# Nanobody designs against RecX

The site on RecX, a regulatory protein from Cannabaceae, posed a problem of mixed chemistry. On its largely helical surface, aliphatic and aromatic side chains lay among acidic and basic ones, so a binder had to cover nonpolar patches while accommodating both kinds of charge. All structures and binding effects here came from prediction, and none was measured.

Target sequence: MENLINIKESSHGLSKLSMDRLFVQASKQWLRSRDAPKETRKTRIIRWLHYRGFSWDVISSIVKRLESSDPT

Starting nanobody: QVQLQESGGGLVQPGGSLRLSCTASESILFIPAIGWYRQISGKERELVARIETLSDSIDYSDSVKGRFTITRDNTKNTVYLQMNSLKRGDTAVYYCNARASRGRYSYDIWGQGTQVTVSS

This is the structural model for those sequences.
Amino acid sequence: MENLINIKESSHGLSKLSMDRLFVQASKQWLRSRDAPKETRKTRIIRWLHYRGFSWDVISSIVKRLESSDPT
Amino acid sequence: QVQLQESGGGLVQPGGSLRLSCTASESILFIPAIGWYRQISGKERELVARIETLSDSIDYSDSVKGRFTITRDNTKNTVYLQMNSLKRGDTAVYYCNARASRGRYSYDIWGQGTQVTVSS
Repeated sequence: MENLINIKESSHGLSKLSMDRLFVQASKQWLRSRDAPKETRKTRIIRWLHYRGFSWDVISSIVKRLESSDPT
Repeated sequence: QVQLQESGGGLVQPGGSLRLSCTASESILFIPAIGWYRQISGKERELVARIETLSDSIDYSDSVKGRFTITRDNTKNTVYLQMNSLKRGDTAVYYCNARASRGRYSYDIWGQGTQVTVSS
């Protein structure tokens, strides 16, 4: 069972450090879905981050970063 | 800023069909809700169909249920409105709408609209 760091977004958004930590957590989730179509993988990450209370600004940033780092 | 481009409007006889398309300039996965409104001449703009990105929940107005179907293609960043069994009362300008977010604020982005005319 994976333990997640409790990262919370303030009214001022996330710090760079918290964003980097969130990206690491999201990368682990991304790897778990590597056998699914990319649109399904993105949707799962979007839903997961939204349930954790992150804004759409944070969500879009994380997903775009995941896509740019994905080897083909 | 997200931009929306509609197409597919036109003139059709009662009982006919049309398919409207709305293409977004960015991925529609990042748009919390996207759909269609219409403005019948002399009336306020009203919801026709809307799909929520997270839940895939769809909301149709009662006047179009069973006749119109909203769908999306995430790979083409496009939302469609299939309009069947068209009635004269469906004559309106149809607008694509995206309910977007920036920070904690929600706001609407509108297309320019496409005219649908149902007439014999």

Residues are numbered sequentially along each chain, without an antibody numbering scheme. At the start, the binder's CDR1 laid Leu29 against target Lys42 and Ile46, Phe30 against Ile46, Ser60, Val63 and Lys64, and Pro32 against Trp56. In CDR2, Leu54 touched target Arg47, His50 and Trp56 and made a backbone hydrogen bond to Arg47. In CDR3, the Gly103 backbone bonded to target Asp57. Each design was compared with its parent, the best design up to that point.

Design 1. The short version for P32Y+G103A: likely worse binding. Binder Pro32 had rested on target Trp56 and Gly103 had bonded to Asp57, but the variant could not be placed reliably. Both edits replaced residues with unusual backbone preferences, so either could have disturbed a loop.

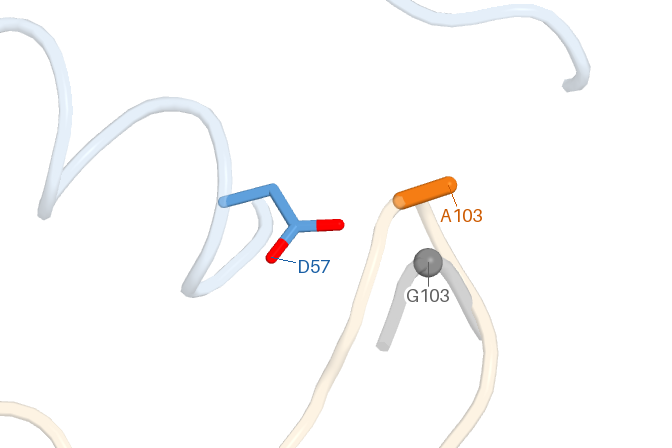
G103A beside target Asp57, with the old side chain gray, the new one orange and target residues blue, as in all close-ups. Only one of the repeated predictions is pictured each time, with dashes for its possible hydrogen bonds; the text follows the consensus of the predictions, so the two can differ.

Design 2. With L54I applied, binding was predicted to weaken. Binder Leu54 had met target Arg47, His50 and Trp56, whereas the isoleucine variant had no dependable placement. Isoleucine is similarly hydrophobic but branches nearer the backbone, which may have fitted poorly in this parent.

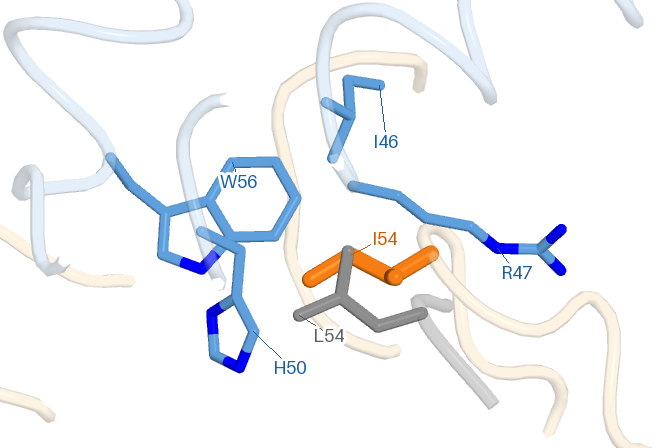
L54I with target Ile46, Arg47, His50 and Trp56.

Design 3. Relative to the parent, F30L+L54I probably bound worse. Its position on the target was uncertain. Leucine removed the binder's aromatic ring from the patch around target Ile46 and Val63, but L54I had already scored poorly alone, so the cost of F30L was unknown.

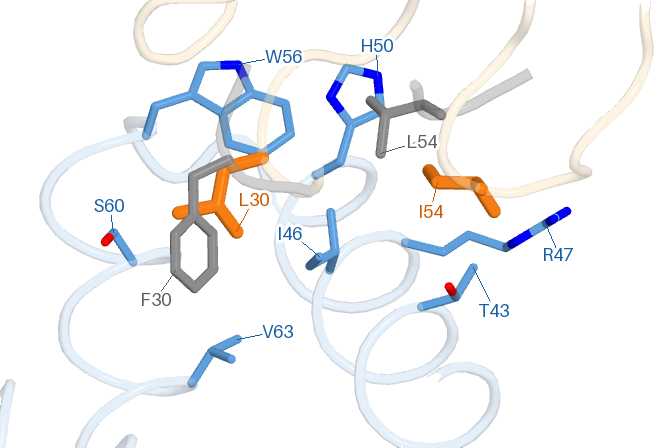
F30L+L54I with target residues including Ile46, Arg47, Trp56 and Val63.

Design 4. For S27D, the forecast was worse binding. Binder Ser27, in CDR1, had no consistent contact with the target, and the aspartate variant gave no trustworthy complex. The contacts did not explain the loss.

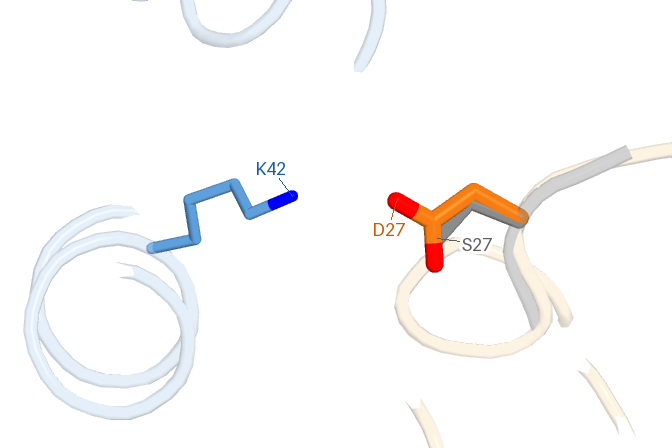
S27D near target Lys42, with the variant laid onto the parent's pose.

Design 5. With D56T, binding was expected to strengthen greatly. Binder Asp56, in CDR2, had only grazed target Arg47, and threonine made no lasting contact. Nearby, however, binder Thr53 came to rest on target Trp56. The benefit may therefore have been indirect, with a neutral, branched residue letting the loop sit better. This design became the parent.

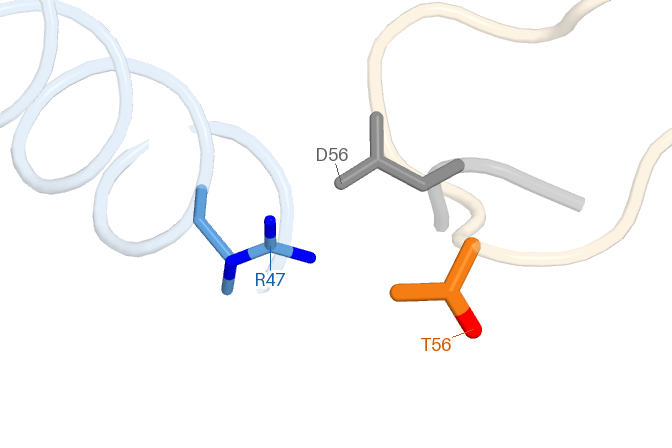
D56T near target Arg47.

Design 6. Against the new parent, F30L+P32K probably bound far worse. Binder Phe30 had covered the patch around target Val63, Pro32 had met Trp56, and the variant had no reliable binding mode. Shrinking one nonpolar contact and putting a charge at the other could both have been costly.

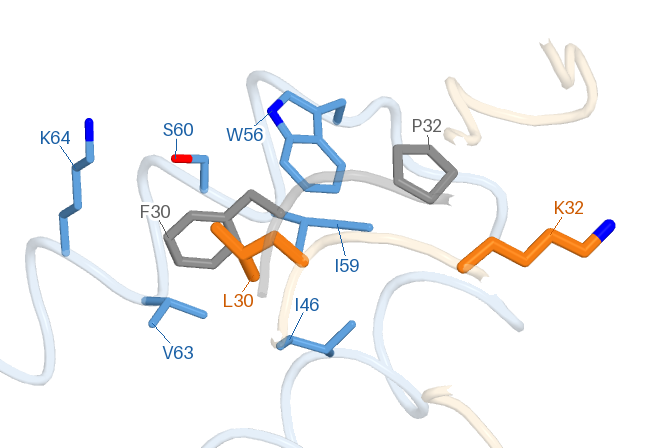
F30L+P32K with target residues including Ile46, Trp56, Val63 and Lys64.

Design 7. The short version for L29H: likely worse binding. Like leucine, the binder's histidine lay against target Lys42 and Ile46, and it added contact with Thr43 and a hydrogen bond to Glu39. The added contacts did not account for the result. In this parent, they may not have repaid the cost of shielding a polar ring from water.

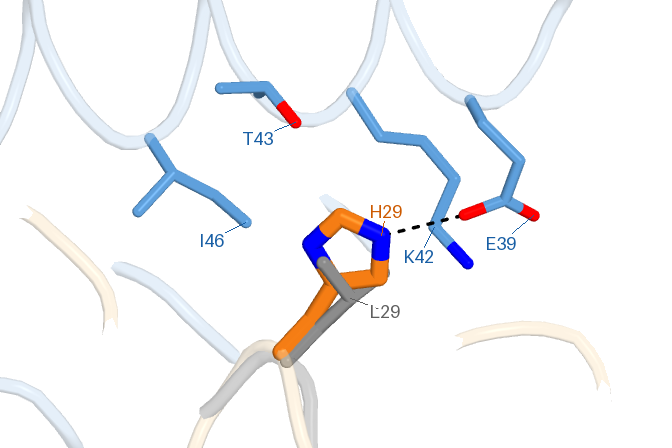
L29H with target Glu39, Lys42, Thr43 and Ile46.

Design 8. When S27D was applied to the parent carrying D56T, predicted binding weakened sharply. Binder Ser27 again had no regular partner to lose, and the variant again could not be positioned with confidence, leaving the cause unclear.

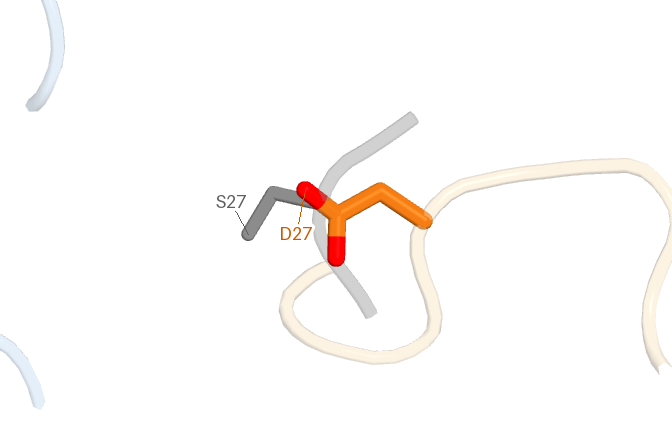
S27D, with no target residue close enough to draw.

Design 9. Compared with that same parent, L54I probably bound far worse. Binder Leu54 now touched target Ile46 as well as Arg47, His50 and Trp56, and retained its backbone bond. The isoleucine variant yielded no credible placement, so D56T alone had not made the swap acceptable.

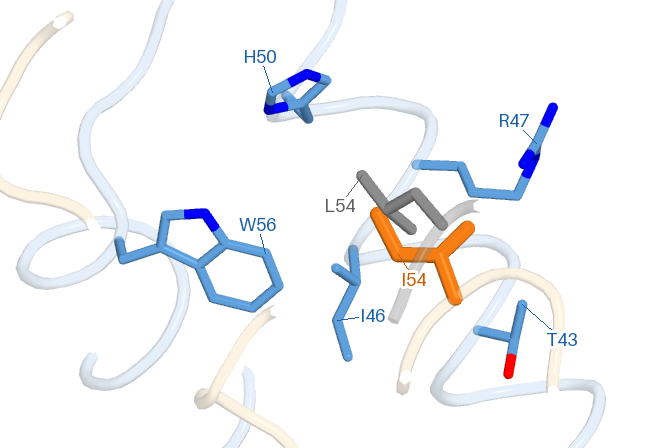
L54I with target Thr43, Ile46, Arg47, His50 and Trp56.

Design 10. For L29H+L54I, the forecast was better binding. Binder His29 bonded to target Glu39 and touched Lys42, Thr43 and Ile46, as in design 7. Ile54 kept all of leucine's contacts and also reached target Tyr51. Each edit alone had lowered this parent's predicted binding, so the gain belonged to the pair. Both residues touched Ile46, and together they may have seated the binder differently along that helix. This design became the parent.

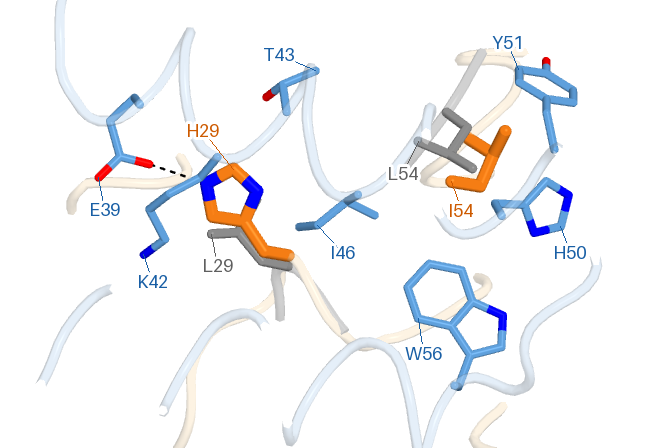
L29H+L54I with target residues including Glu39, Ile46, His50, Tyr51 and Trp56.

Design 11. With R102H, binding was expected to stay about the same. Arginine and histidine at this CDR3 position both just brushed target Asp57. The arginine had formed no salt bridge, so its charge apparently contributed little. The parent was retained.

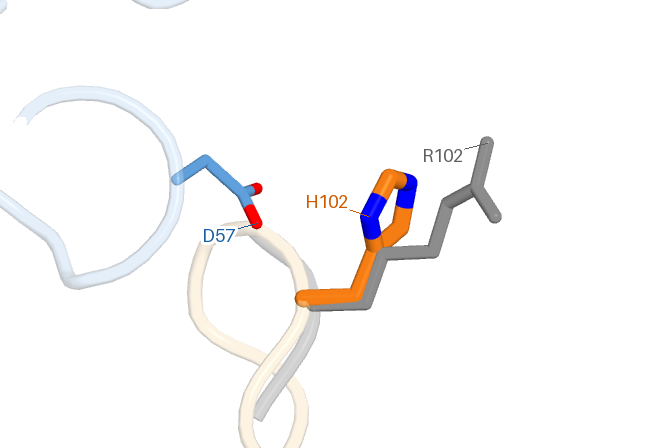
R102H near target Asp57.

Design 12. Relative to the parent, P32L+S101D probably bound far worse. Binder Pro32 had lain on target Trp56, with Ser101 at the fringe of Trp56 and Asp57, and the variant's placement was unreliable. An aspartate near Asp57 could have been repelled, or losing proline could have loosened CDR1. The two effects were not separated.

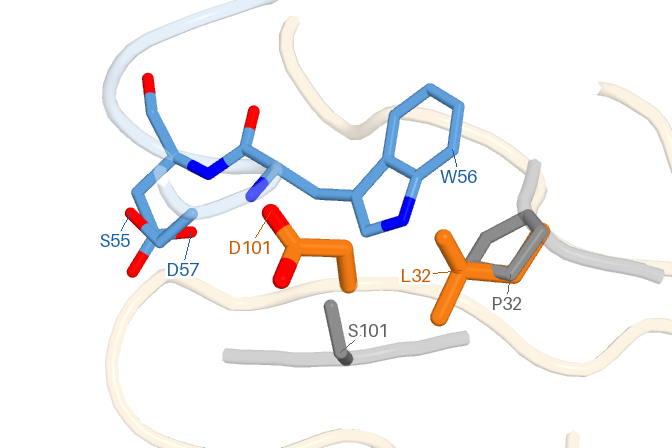
P32L+S101D near target Ser55, Trp56 and Asp57, with the variant laid onto the parent's pose.

Design 13. The short version for F30I+R104H: likely far worse binding. Binder Ile30 kept target Ser60 and Val63 but lost Ile46 and Lys64, while His104 remained marginal, near target Ser10 and Ser11. Binder Glu26 gained a salt bridge to Lys64 and His29 gained contact with Glu39, evidently without compensating. Reduced coverage at position 30 was the more plausible cause, though it was not isolated.

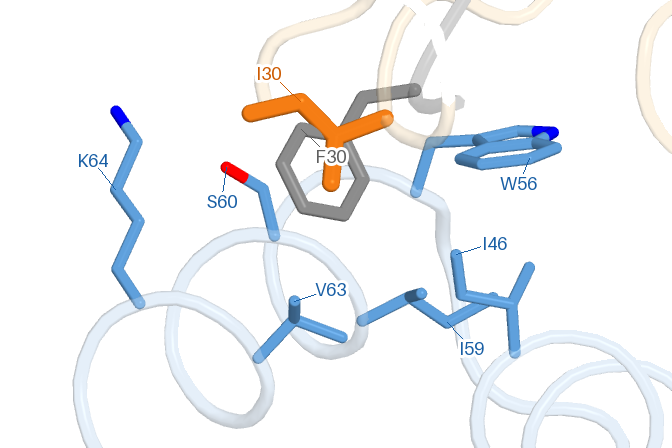
F30I with target residues including Ile46, Ser60, Val63 and Lys64.

Design 14. When A100P was applied, modelled binding weakened greatly. Neither residue at this CDR3 position held a contact with the target, yet binder Gly103 lost its bond to Asp57 and Phe30 lost touch with Lys64. Proline restricts the backbone and lacks an amide hydrogen, so it probably reshaped the loop.

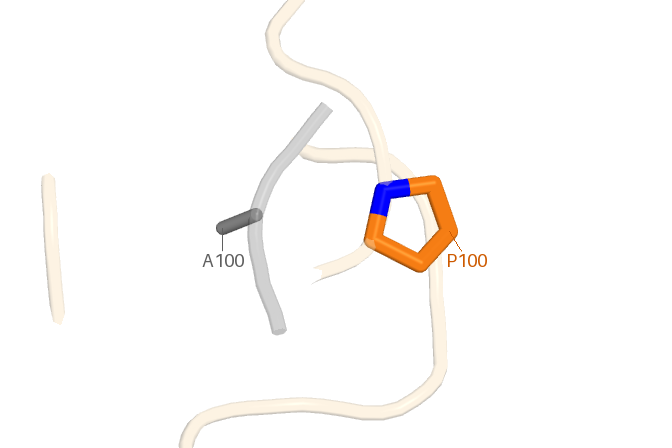
A100P, with no target residue close enough to draw.

Design 15. Against the parent, S27H probably bound far worse. Binder Ser27 had come to skim target Lys42 in this parent, but histidine found no stable partner. The binder's framework Thr75 lost contact with target Glu39, while Glu26 gained a salt bridge to Lys64. The bulkier ring may have shifted this edge of the interface.

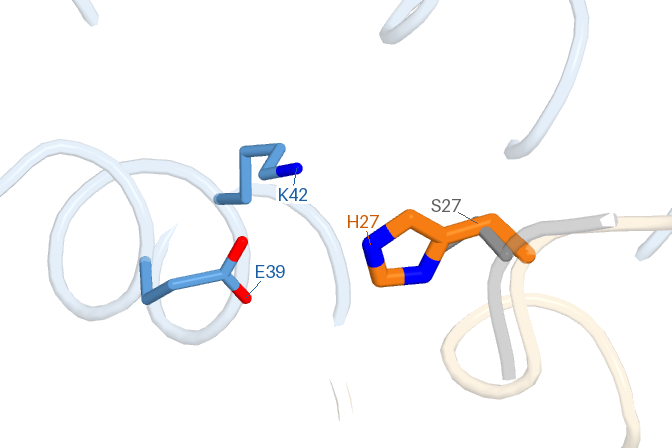
S27H near target Glu39 and Lys42.

Design 16. For S27D on the parent carrying His29 and Ile54, the forecast was better binding. Binder Asp27 turned serine's slight contact with target Lys42 into a salt bridge, despite the like charge of target Glu67 nearby. Binder Phe30 added Ile59 and framework Asn74 bonded to Glu39, while His29 lost Thr43 and Thr75 lost Glu39. Unlike the parents of designs 4 and 8, this one already held position 27 against Lys42, which may explain the reversal. This design became the parent.

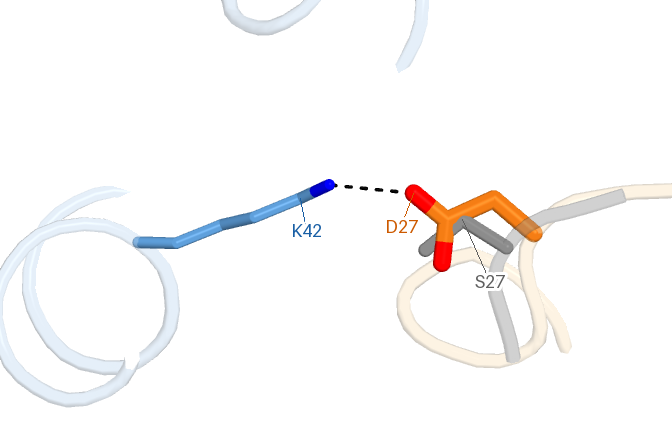
S27D with target Lys42.

Design 17. With F30Y+I54L, binding was predicted to weaken. Binder Tyr30 kept phenylalanine's contacts except target Ile59, and Leu54 kept isoleucine's except Tyr51. The hydroxyl may have suited the nonpolar patch poorly, and the reversion broke up the pair from design 10, but neither edit was tested alone here.

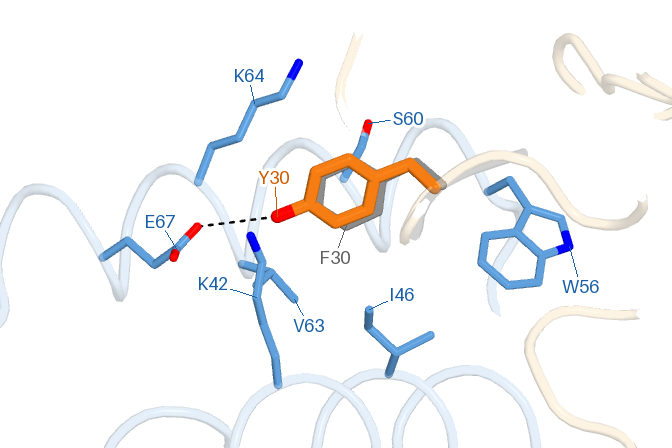
F30Y with target residues including Ile46, Ser60, Val63 and Lys64.

The best design overall was design 16, carrying S27D+L29H+L54I+D56T. It had a confidently modelled interface and was predicted to bind far better than the starting nanobody.

Final nanobody: QVQLQESGGGLVQPGGSLRLSCTASEDIHFIPAIGWYRQISGKERELVARIETISTSIDYSDSVKGRFTITRDNTKNTVYLQMNSLKRGDTAVYYCNARASRGRYSYDIWGQGTQVTVSS

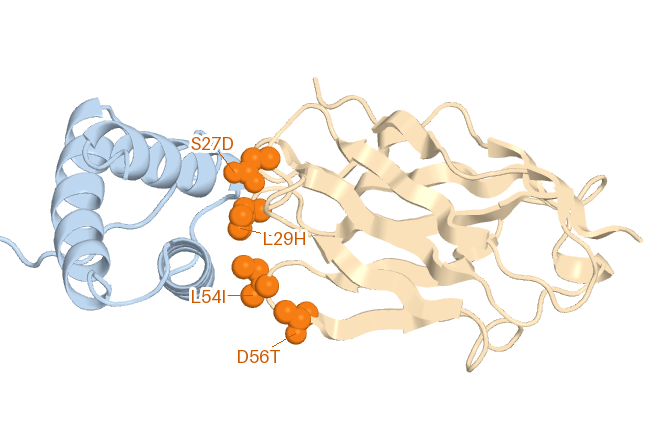
The final complex, with the target pale blue, the binder pale orange and side chains that differ from the start as orange spheres.

The predictions favored a nonpolar center in the binder: Phe30 across target Ile46, Ile59 and Val63, Pro32 and Thr53 on Trp56, and Ile54 reaching from Ile46 to Tyr51. Backbone bonds from binder Ile54 to target Arg47 and from Gly103 to Asp57 accompanied it. At the rim, they favored hydrogen-bonding side chains, His29 and Asn74, for target Glu39, and an acid at binder position 27 for Lys42. Threonine was preferred to aspartate at binder position 56.

Context mattered: His29 and Ile54 helped only together, and Asp27 only once both were present. The predictions argued against proline at binder position 100 and histidine at 27. Every design that replaced binder Phe30, Pro32 or Gly103 also fared worse, although each carried a second edit.